Substitutions in an antibody Fv against a Bacillales ATP-binding cassette domain-containing protein

Target sequence: HKTIEDNVAFGLKMQKVGKKKRLNAARSMLDHVGLSGFGRRFPEELSGGQQQRVALARALVANPRVLLMDEPFSALDKKKKKQR

Starting Fv: VH: QVQLVQSGAEVKKPGASVKVSCKASGYTFDLYFISWVRQAPGQGIEWMGWIFIDLGIKNYAQKVQGRVTMTTDRSTSTAYMDLRSLRSDDTAVYYCARLQLDTKDGGVLHFKNMVWGQGTTVTVSS VL: DVVMTQSPLSLPVTLGQPASISCRSSQSLLHSNGNSYLNWFQQRPGQSPRRLIYKVSNRDSGVPDRFSGSGSGTDFTLKISRVEAEDVGFYYCMQNLDLSLTFGGGTKVEIK

The two are predicted to dock like this:
């Protein structure tokens, strides 16, 4: 049983990134995919769409160049603007 | 029925821009990615990038980085690919295709269930 | 981006004979879960690409068993045990380990 943040950080663990660094990166990535504060939850607690965002965060955390190539508003602001 | 329908052929001059549309139907647009690829005459497939519809997160191939913008209009379930500063070697058939993220197998993106648009021919000539 | 190199670029074959296509990646396609994320696609003349093989050796549904894949690390092979007329077309390897998906340059299979 692994928490969401452990799952997201797994690729960095395999790259031998230290626990503090990889969990901080995982939490930051969860913020970017609109799952702020979900790090301590378990996958079973998530909807299908939320699980997809976790899987994306897991893939992105090992490839931060992809995130830096995109718009500064993509994760934090976009949902609020589109949903309003 | 799951479908991707692209806009029609374009003829452009070097230095111009082209915007190709890809309208999705028959599935929940927001749950997937749209990838763009192109195929120059007599050549292989070149991946250009993808966009995750839900969050607008994008990833562009290095070769076209800086010249391409991928966007969506969720109200019309349409994805767009805008390629700027066209050169003659941008002449190709451009395809949109649906990607899925495998939440259980490595978190990889894949083309399972092969939903591709019909292609859009873009010709760049002086 | 991960560079995928195919050989040969053109592969004329005799019907009923085997064919072999090689693919090399610029970096390992091995995931920490033990799987390698290398795919093979077929594109028949005038058609959209079709996935044949995923994760090196797994055939997609409906793909004839004359198609097989093998390899590890950076070196991969697609084999057609007995080429049939319907196998004419282009074949591509593609890696999806990285989020920046990349294809090989393609191999044209044709009957000589």
């Amino acid at each position: 049983h692994k928490t969401i943040e452990d799952n997201v950080a797994f690729g960095l663990k395999m790259q031998k990134v230290g626990k503090k660094k990889r969990l901080n990166a995982a939490r930051s990535m969860l913020d970017h995919v609109g799952l702020s504060g979900f790090g301590r939850r378990f996958p079973e607690e998530l909807s299908g769409g939320q699980q997809q965002r976790v899987a994306l965060a897991r893939a992105l955390v090992a490839n931060p160049r992809v995130l830096l190539m995109d718009e500064p508003f993509s994760a934090l602001d976009k949902k609020k603007k589109k949903q309003r | 029925q799951v479908q991707l329908v692209q806009s029609g052929a374009e003829v452009k001059k070097p230095g111009a821009s082209v915007k190709v549309s890809c309208k999705a139907s028959g599935y929940t647009f927001d749950l997937y990615f749209i990838s763009w690829v192109r195929q120059a005459p007599g050549q292989g497939i070149e991946w250009m990038g993808w966009i995750f519809i839900d969050l607008g997160i994008k990833n562009y191939a290095q070769k076209v980085q800086g010249r391409v913008t991928m966007t969506t209009d969720r109200s019309t379930s349409t994805a767009y690919m805008d390629l700027r500063s066209l050169r003659s070697d941008d002449t190709a058939v451009y395809y949109c295709a649906r990607l899925q993220l495998d939440t259980k197998d490595g978190g990889v993106l894949h083309f399972k269930n092969m939903v591709w648009g019909q292609g859009t021919t873009v010709t760049v000539s002086s | 981006d991960v560079v995928m190199t195919q050989s040969p670029l053109s592969l004329p074959v005799t019907l009923g004979q085997p064919a072999s296509i090689s693919c090399r990646s610029s970096q390992s396609l091995l995931h920490s879960n033990g799987n390698s994320y290398l795919n093979w696609f077929q594109q028949r003349p005038g058609q959209s690409p079709r996935r044949l093989i995923y994760k090196v050796s797994n055939r997609d549904s409906g793909v004839p068993d004359r198609f097989s894949g093998s390899g590890s690390g950076t070196d991969f092979t697609l084999k057609i045990s007995r080429v049939e007329a319907e196998d004419v077309g282009f074949y591509y390897c593609m890696q999806n380990l990285d989020l920046s998906l990349t294809f090989g340059g393609g191999t044209k299979v044709e009957i000589k």

The site on this ATP-binding cassette protein was largely helical. Target Q52 and R53 formed a polar patch beside a nonpolar stretch of A55, L56, A59 and L60, with N63 and R65 farther along. In the starting design, the heavy-chain CDRs covered Q52 through L56, while CDR-L3 reached A59, L60 and N63.

Binder residues carry the prefix H: or L: for the heavy or light chain, and unprefixed residues belong to the target. Numbering is sequential along each chain and follows no antibody scheme. All structures and binding effects were computed, and none was measured.

For H:L55→I + H:G56→A, in CDR-H2, the predicted change in binding from the starting design was negligible. Although the pose shifted, isoleucine lay against V33 and R53 as leucine had, and position 56 made no lasting contact before or after. The starting design remained the current lead.

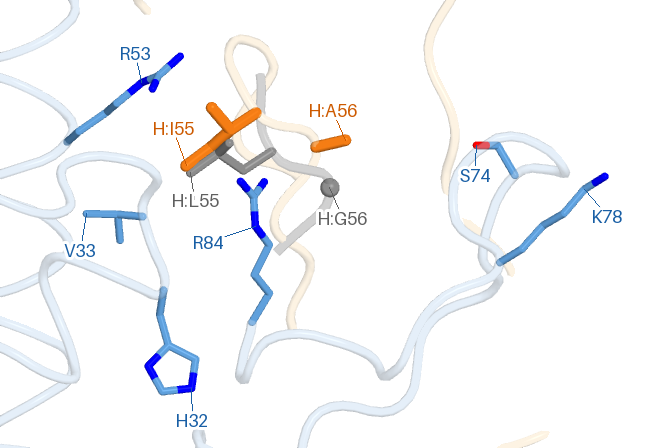
H:L55→I + H:G56→A near V33 and R53, with old side chains in gray, new ones in orange and target residues in blue. In every panel, a dashed line is a polar contact in that particular model; the description keeps to bonds found in a majority of the models.

Next came H:V108→P + L:L99→I, which was predicted to help binding. In CDR-L3, isoleucine kept leucine's contacts with A59 and L60 and added N63. The proline in CDR-H3 stayed off the target, like the valine before it, but neighboring H:L109 met A59 in the adjusted pose. A stiffer loop or a closer isoleucine fit could have been responsible. This variant became the current lead.

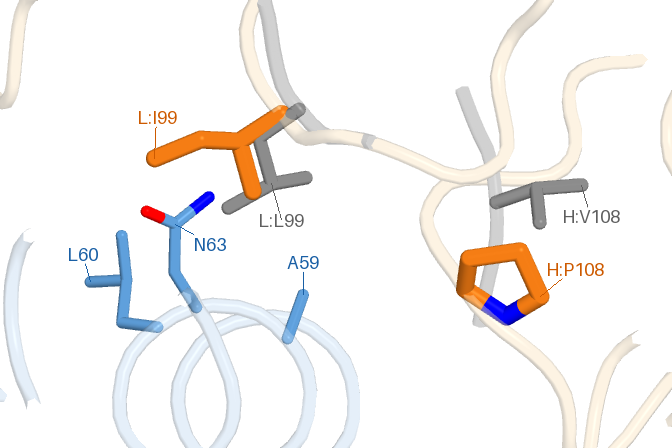
L:L99→I + H:V108→P, shown with A59, L60 and N63.

Computationally, the variant carrying H:I57→P + H:L109→V bound less favorably than the current lead. Proline reached L68, where isoleucine had only grazed H32, V33 and L56. The shorter valine, however, gave up L56 and scarcely reached A59, and the salt bridge from H:D54 to R53 disappeared. Either loss may have outweighed the new contact.

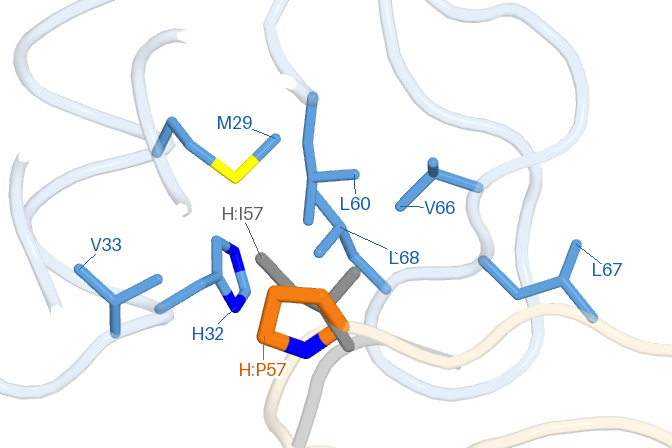
H:I57→P with V33, L60 and L68, the old binder overlaid on the new pose.

With H:K104→D + H:G106→L, in CDR-H3, the Fv was expected to hold the target about as before. Leucine rested against R58, which glycine had only brushed, while position 104 stayed out of contact despite its reversed charge. The pose also gained a backbone hydrogen bond from H:D105 to R58 and contact between H:F52 and R53. These additions brought no net benefit, and the pair was not kept.

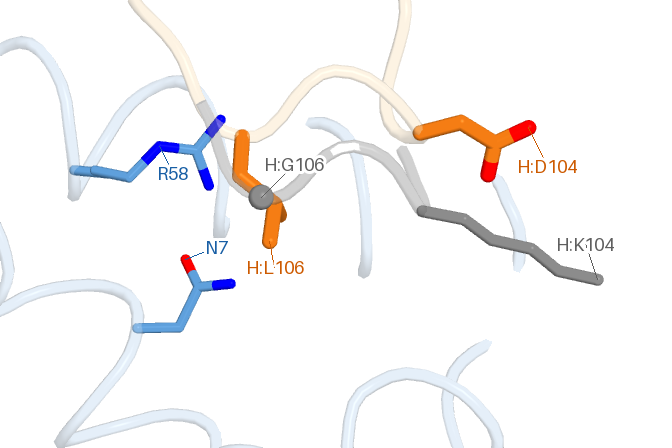
H:G106→L + H:K104→D, shown with N7 and R58.

The modelled effect of H:I57→H + L:S32→F on binding was also negligible. Histidine settled against F73, and the phenylalanine in CDR-L1 covered G11 as well as serine's partner, M14. H:F52 gained R53, and H:L101 made a backbone hydrogen bond to Q52. Again, extra contacts did not displace the current lead.

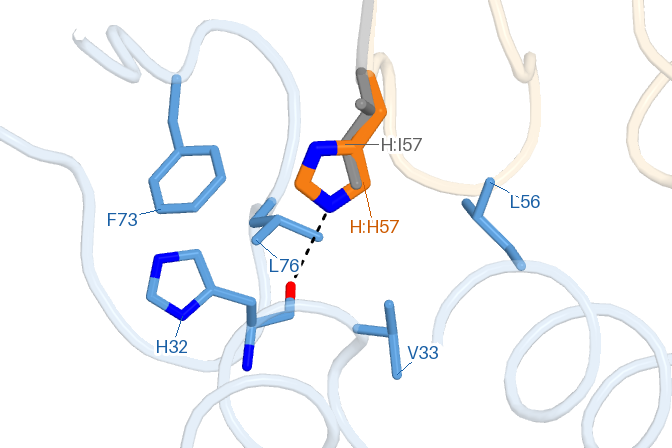
H:I57→H with V33, L56 and F73, the old binder overlaid on the new pose.

The following variant, H:L31→N + H:Y32→G in CDR-H1, was predicted to strengthen binding. Position 31 lost its backbone hydrogen bond to Q52, and both new residues only skimmed that glutamine; the tyrosine had made no steady contact. As the pose moved, H:F52 came against Q52 and R53, and H:L101 formed a backbone hydrogen bond to Q52. Removing bulk may have let neighboring loops seat better, though similar contacts had not helped the previous variant. This became the current lead.

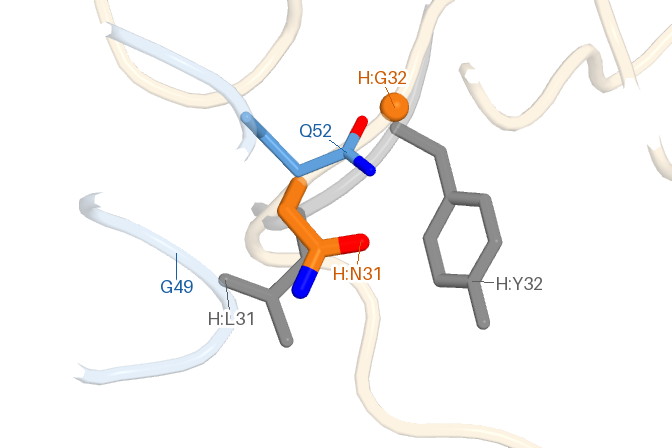
H:L31→N + H:Y32→G with G49 and Q52, the old binder overlaid on the new pose.

In the calculations, H:L55→E + H:L109→Y bound far less favorably than the current lead. Glutamate gave up leucine's contact with V33 but formed salt bridges with R53 and K78. Tyrosine added L60 and a hydrogen bond to the backbone of A59. Elsewhere, H:I57 gained V33 and H:P108 gained A59, while H:T103 lost Q52 and L:I99 lost N63. The contacts did not account for so large a drop, though burying a charge or crowding the nonpolar stretch could have been costly.

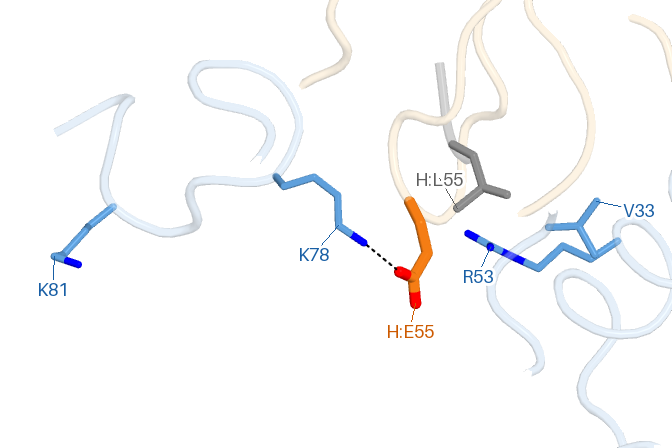
H:L55→E, shown with V33, R53 and K78.

H:N59→Q + L:D98→N left the expected grip on the target essentially unchanged. The longer glutamine in CDR-H2 just reached V66. In CDR-L3, neutralizing the aspartate removed both its hydrogen bond to N63 and its salt bridge with R65, suggesting that these polar links contributed little overall. Neither substitution was carried forward.

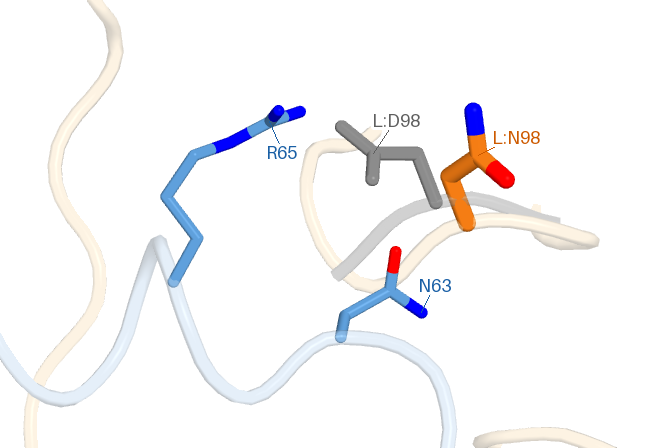
L:D98→N, shown with N63 and R65.

For H:K58→Y + L:D98→W, the computed change in binding was a decrease. Position 58, in CDR-H2, made no steady contact with either side chain. Tryptophan lost the aspartate's two polar links and hardly touched N63, while L:I99 slipped off V66. Since the preceding variant had tolerated losing those links, the added aromatic bulk and altered pose were likelier causes.

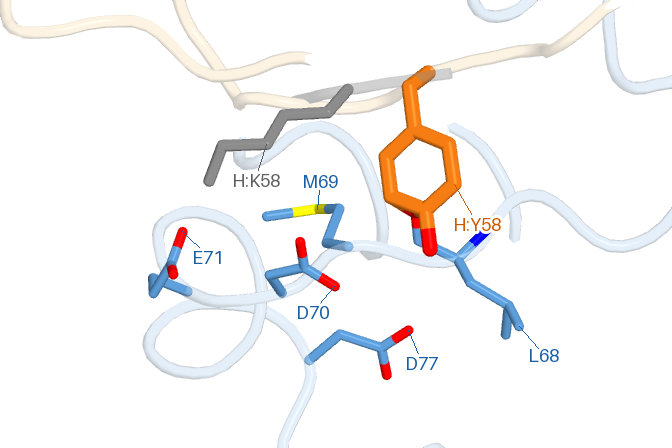
H:K58→Y, shown with M69, D70 and E71.

Then came H:L55→T + L:D98→M, which made little difference to predicted binding and was not retained. Threonine kept R53 but lost V33, which H:I57 picked up. Methionine, like asparagine, gave up the bonds to N63 and R65. The backbone hydrogen bond to Q52 passed from H:L101 to H:G32, and L:I99 gained A59, so neighbors may have compensated for the losses.

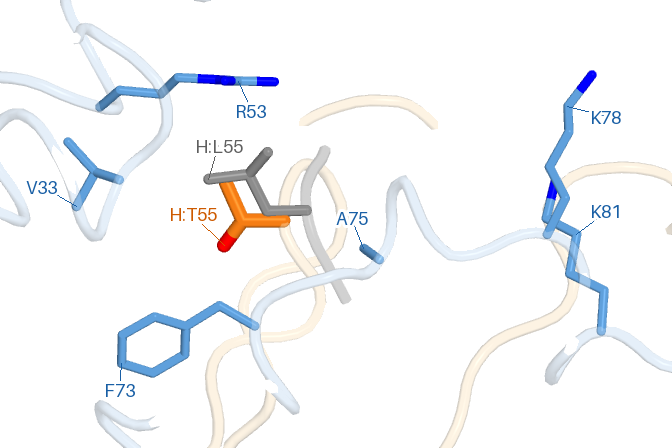
H:L55→T, shown with V33 and R53.

The variant carrying H:T103→S + H:G107→W, both in CDR-H3, was computed to bind less well than the current lead. Threonine had fitted against Q51, Q52 and A55, whereas serine, a methyl group smaller, only grazed the two glutamines. Tryptophan lay on A59, where glycine had skimmed R58, and the rearranged pose brought H:I57 onto L60 as L:I99 left it. Both the lost threonine contacts and the lost glycine flexibility were plausible costs.

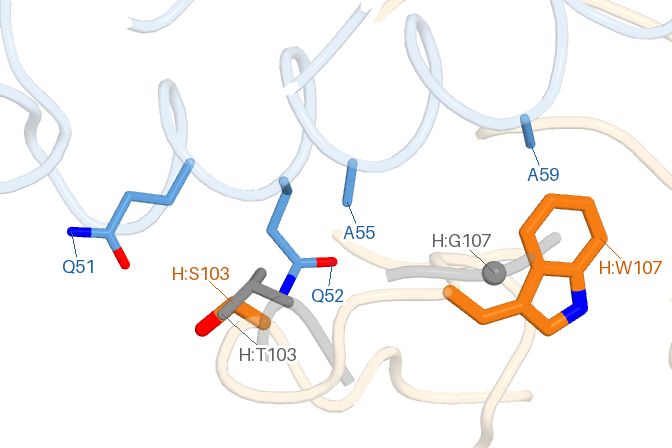
H:T103→S + H:G107→W, shown with Q51, Q52, A55 and A59.

With H:L55→I + H:Q100→R, the Fv was predicted to stick about as tightly as before. Isoleucine held V33 but this time not R53, and L:I99 lost V66. The arginine in CDR-H3 made only glancing contact with G48 and Q52, little more than glutamine had. The current lead stayed in place.

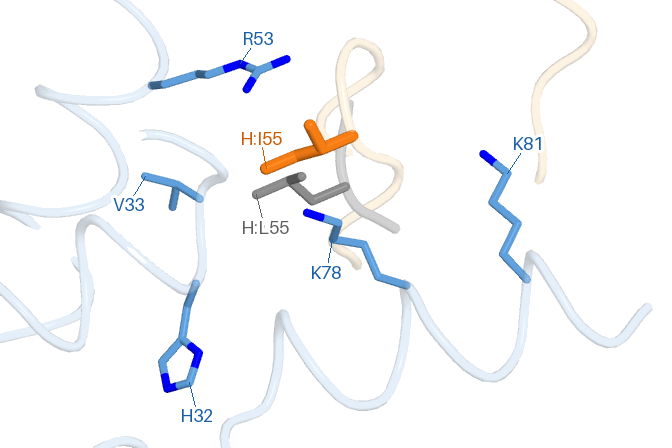
H:L55→I, shown with V33 and R53.

The predicted effect of H:D54→Y + H:G107→E was a large decrease in binding. Tyrosine could lie against R53 but could not replace the aspartate's salt bridge. Glutamate and H:K104 each made a backbone hydrogen bond to R58, and H:D105 bonded to N7, without rescuing the variant. The missing charge pair was a reasonable suspect, although H:G107 had been replaced as well.

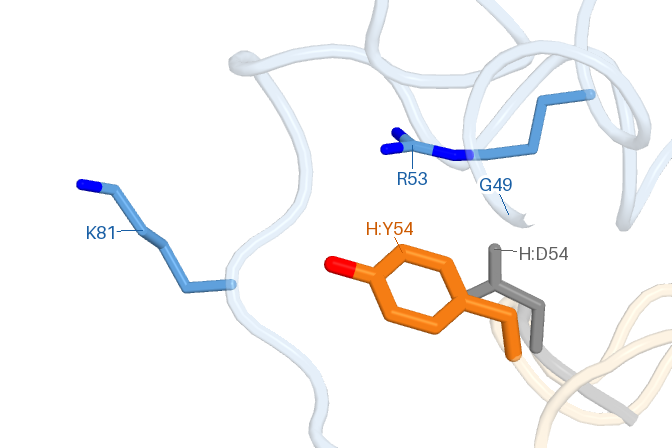
H:D54→Y, shown with G49, R53 and K81.

The next pair, H:F52→P + H:Q100→E, was modelled as weakening binding. The phenylalanine in CDR-H2 had spanned Q52, R53 and L56, and proline retained only L56. Glutamate remained as marginal to Q52 as glutamine had been. Losing the ring's broad coverage probably mattered more than H:I57's new contact with L60.

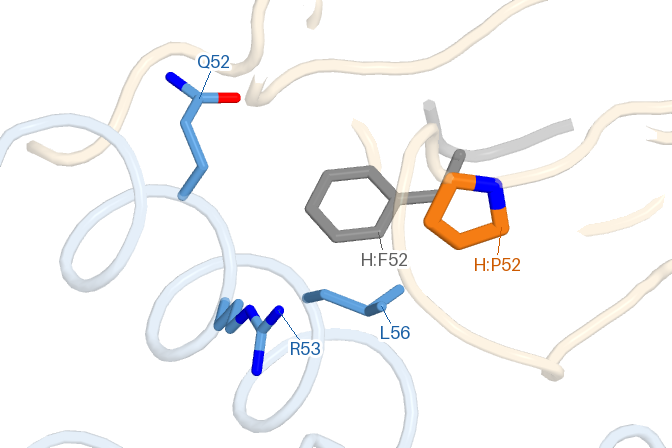
H:F52→P, shown with Q52, R53 and L56.

Computationally, H:G32→N + H:G107→R bound much less favorably than the current lead. Arginine pressed against R58, bringing two positive charges together. Asparagine lost glycine's light touch on Q52, and H:F52 also came away from that residue. Repulsion may have contributed, but all three replacements of H:G107 appeared in poorer variants regardless of charge, hinting that the loop needed glycine's small size or flexibility.

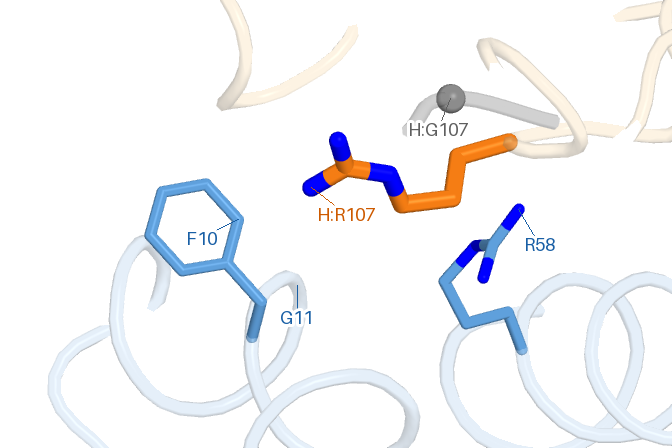
H:G107→R, shown with F10, G11 and R58.

H:F52→Y + H:L101→N was expected to loosen the Fv's hold. Despite keeping an aromatic ring, tyrosine contacted only L56, as proline had. In CDR-H3, asparagine lost leucine's close fit against A55 and the backbone hydrogen bond to Q52. New contacts with A59, V66 and M69 did not compensate, and L:I99 left L60. Added polarity may have suited this partly nonpolar surface poorly.

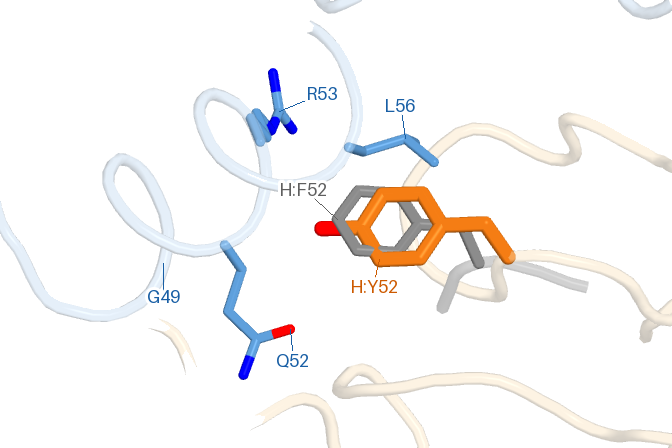
H:F52→Y, shown with Q52, R53 and L56.

For L:S32→G + L:S100→F, the predicted change in binding was negligible. Glycine, like serine, only brushed the region around M14. In CDR-L3, phenylalanine traded serine's hydrogen bond to R65 for contact with the same side chain. H:W50 gained L56, L:H31 gained F10 and the H:G107 backbone bonded to R58, while L:I99 lost V66. The pair was not carried forward.

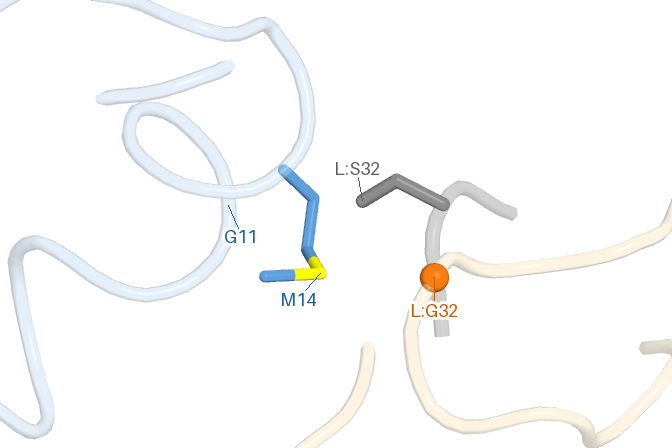
L:S32→G, shown with G11 and M14.

Another CDR-H3 variant, H:Q100→V + H:G106→L, was predicted to improve binding. Valine stayed at the margin of Q52, as glutamine had. Leucine, replacing a glycine that scarcely met R58, lay against both F10 and R58, a fitting place for a nonpolar side chain between a ring and arginine's aliphatic stem. H:T103 gained a hydrogen bond to Q51, and H:D105 a backbone hydrogen bond to R58. The same leucine had earlier missed F10 and brought no benefit, so its value may have depended on the valine or the intervening CDR-H1 changes. This variant became the current lead.

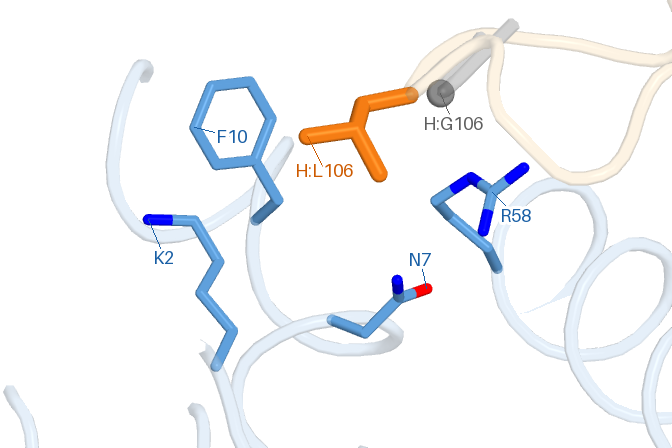
H:G106→L, shown with N7, F10 and R58.

That variant was the best overall, combining H:L31→N + H:Y32→G + H:Q100→V + H:G106→L + H:V108→P + L:L99→I. It was predicted to bind far better than the starting design, with moderate confidence in the modelled interface.

Final Fv: VH: QVQLVQSGAEVKKPGASVKVSCKASGYTFDNGFISWVRQAPGQGIEWMGWIFIDLGIKNYAQKVQGRVTMTTDRSTSTAYMDLRSLRSDDTAVYYCARLVLDTKDLGPLHFKNMVWGQGTTVTVSS VL: DVVMTQSPLSLPVTLGQPASISCRSSQSLLHSNGNSYLNWFQQRPGQSPRRLIYKVSNRDSGVPDRFSGSGSGTDFTLKISRVEAEDVGFYYCMQNLDISLTFGGGTKVEIK

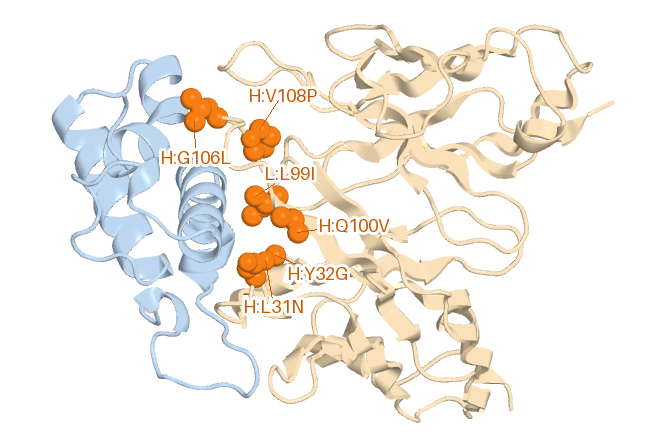
The final complex, with the target in pale blue, the binder in pale orange and side chains that differ from the start as orange spheres.

Because substitutions came in pairs, preferences at single positions remained inferences. The predictions favored nonpolar coverage of the central helix: phenylalanine at H:52 across Q52, R53 and L56, with H:F33 also on L56, leucine at H:101 on A55, and leucine at H:109 on L56 and A59. Isoleucine at L:99 extended this to L60, N63 and V66, and leucine at H:106 to F10 and R58. The favored polar partners were aspartate at H:54 for R53 and threonine at H:103 for Q51. Glycine at H:32 and H:107, valine at H:100 and proline at H:108 made little direct contact and may have helped the loops sit well.

There was more latitude at H:55, which tolerated isoleucine and threonine, and around R65, where polar bonds appeared dispensable. The predictions argued against replacing H:F52, H:D54 or H:G107, shrinking H:T103, resizing H:L109 or making H:L101 polar. They also cautioned against glutamate at H:55, tryptophan at L:98 and a positive charge beside R58.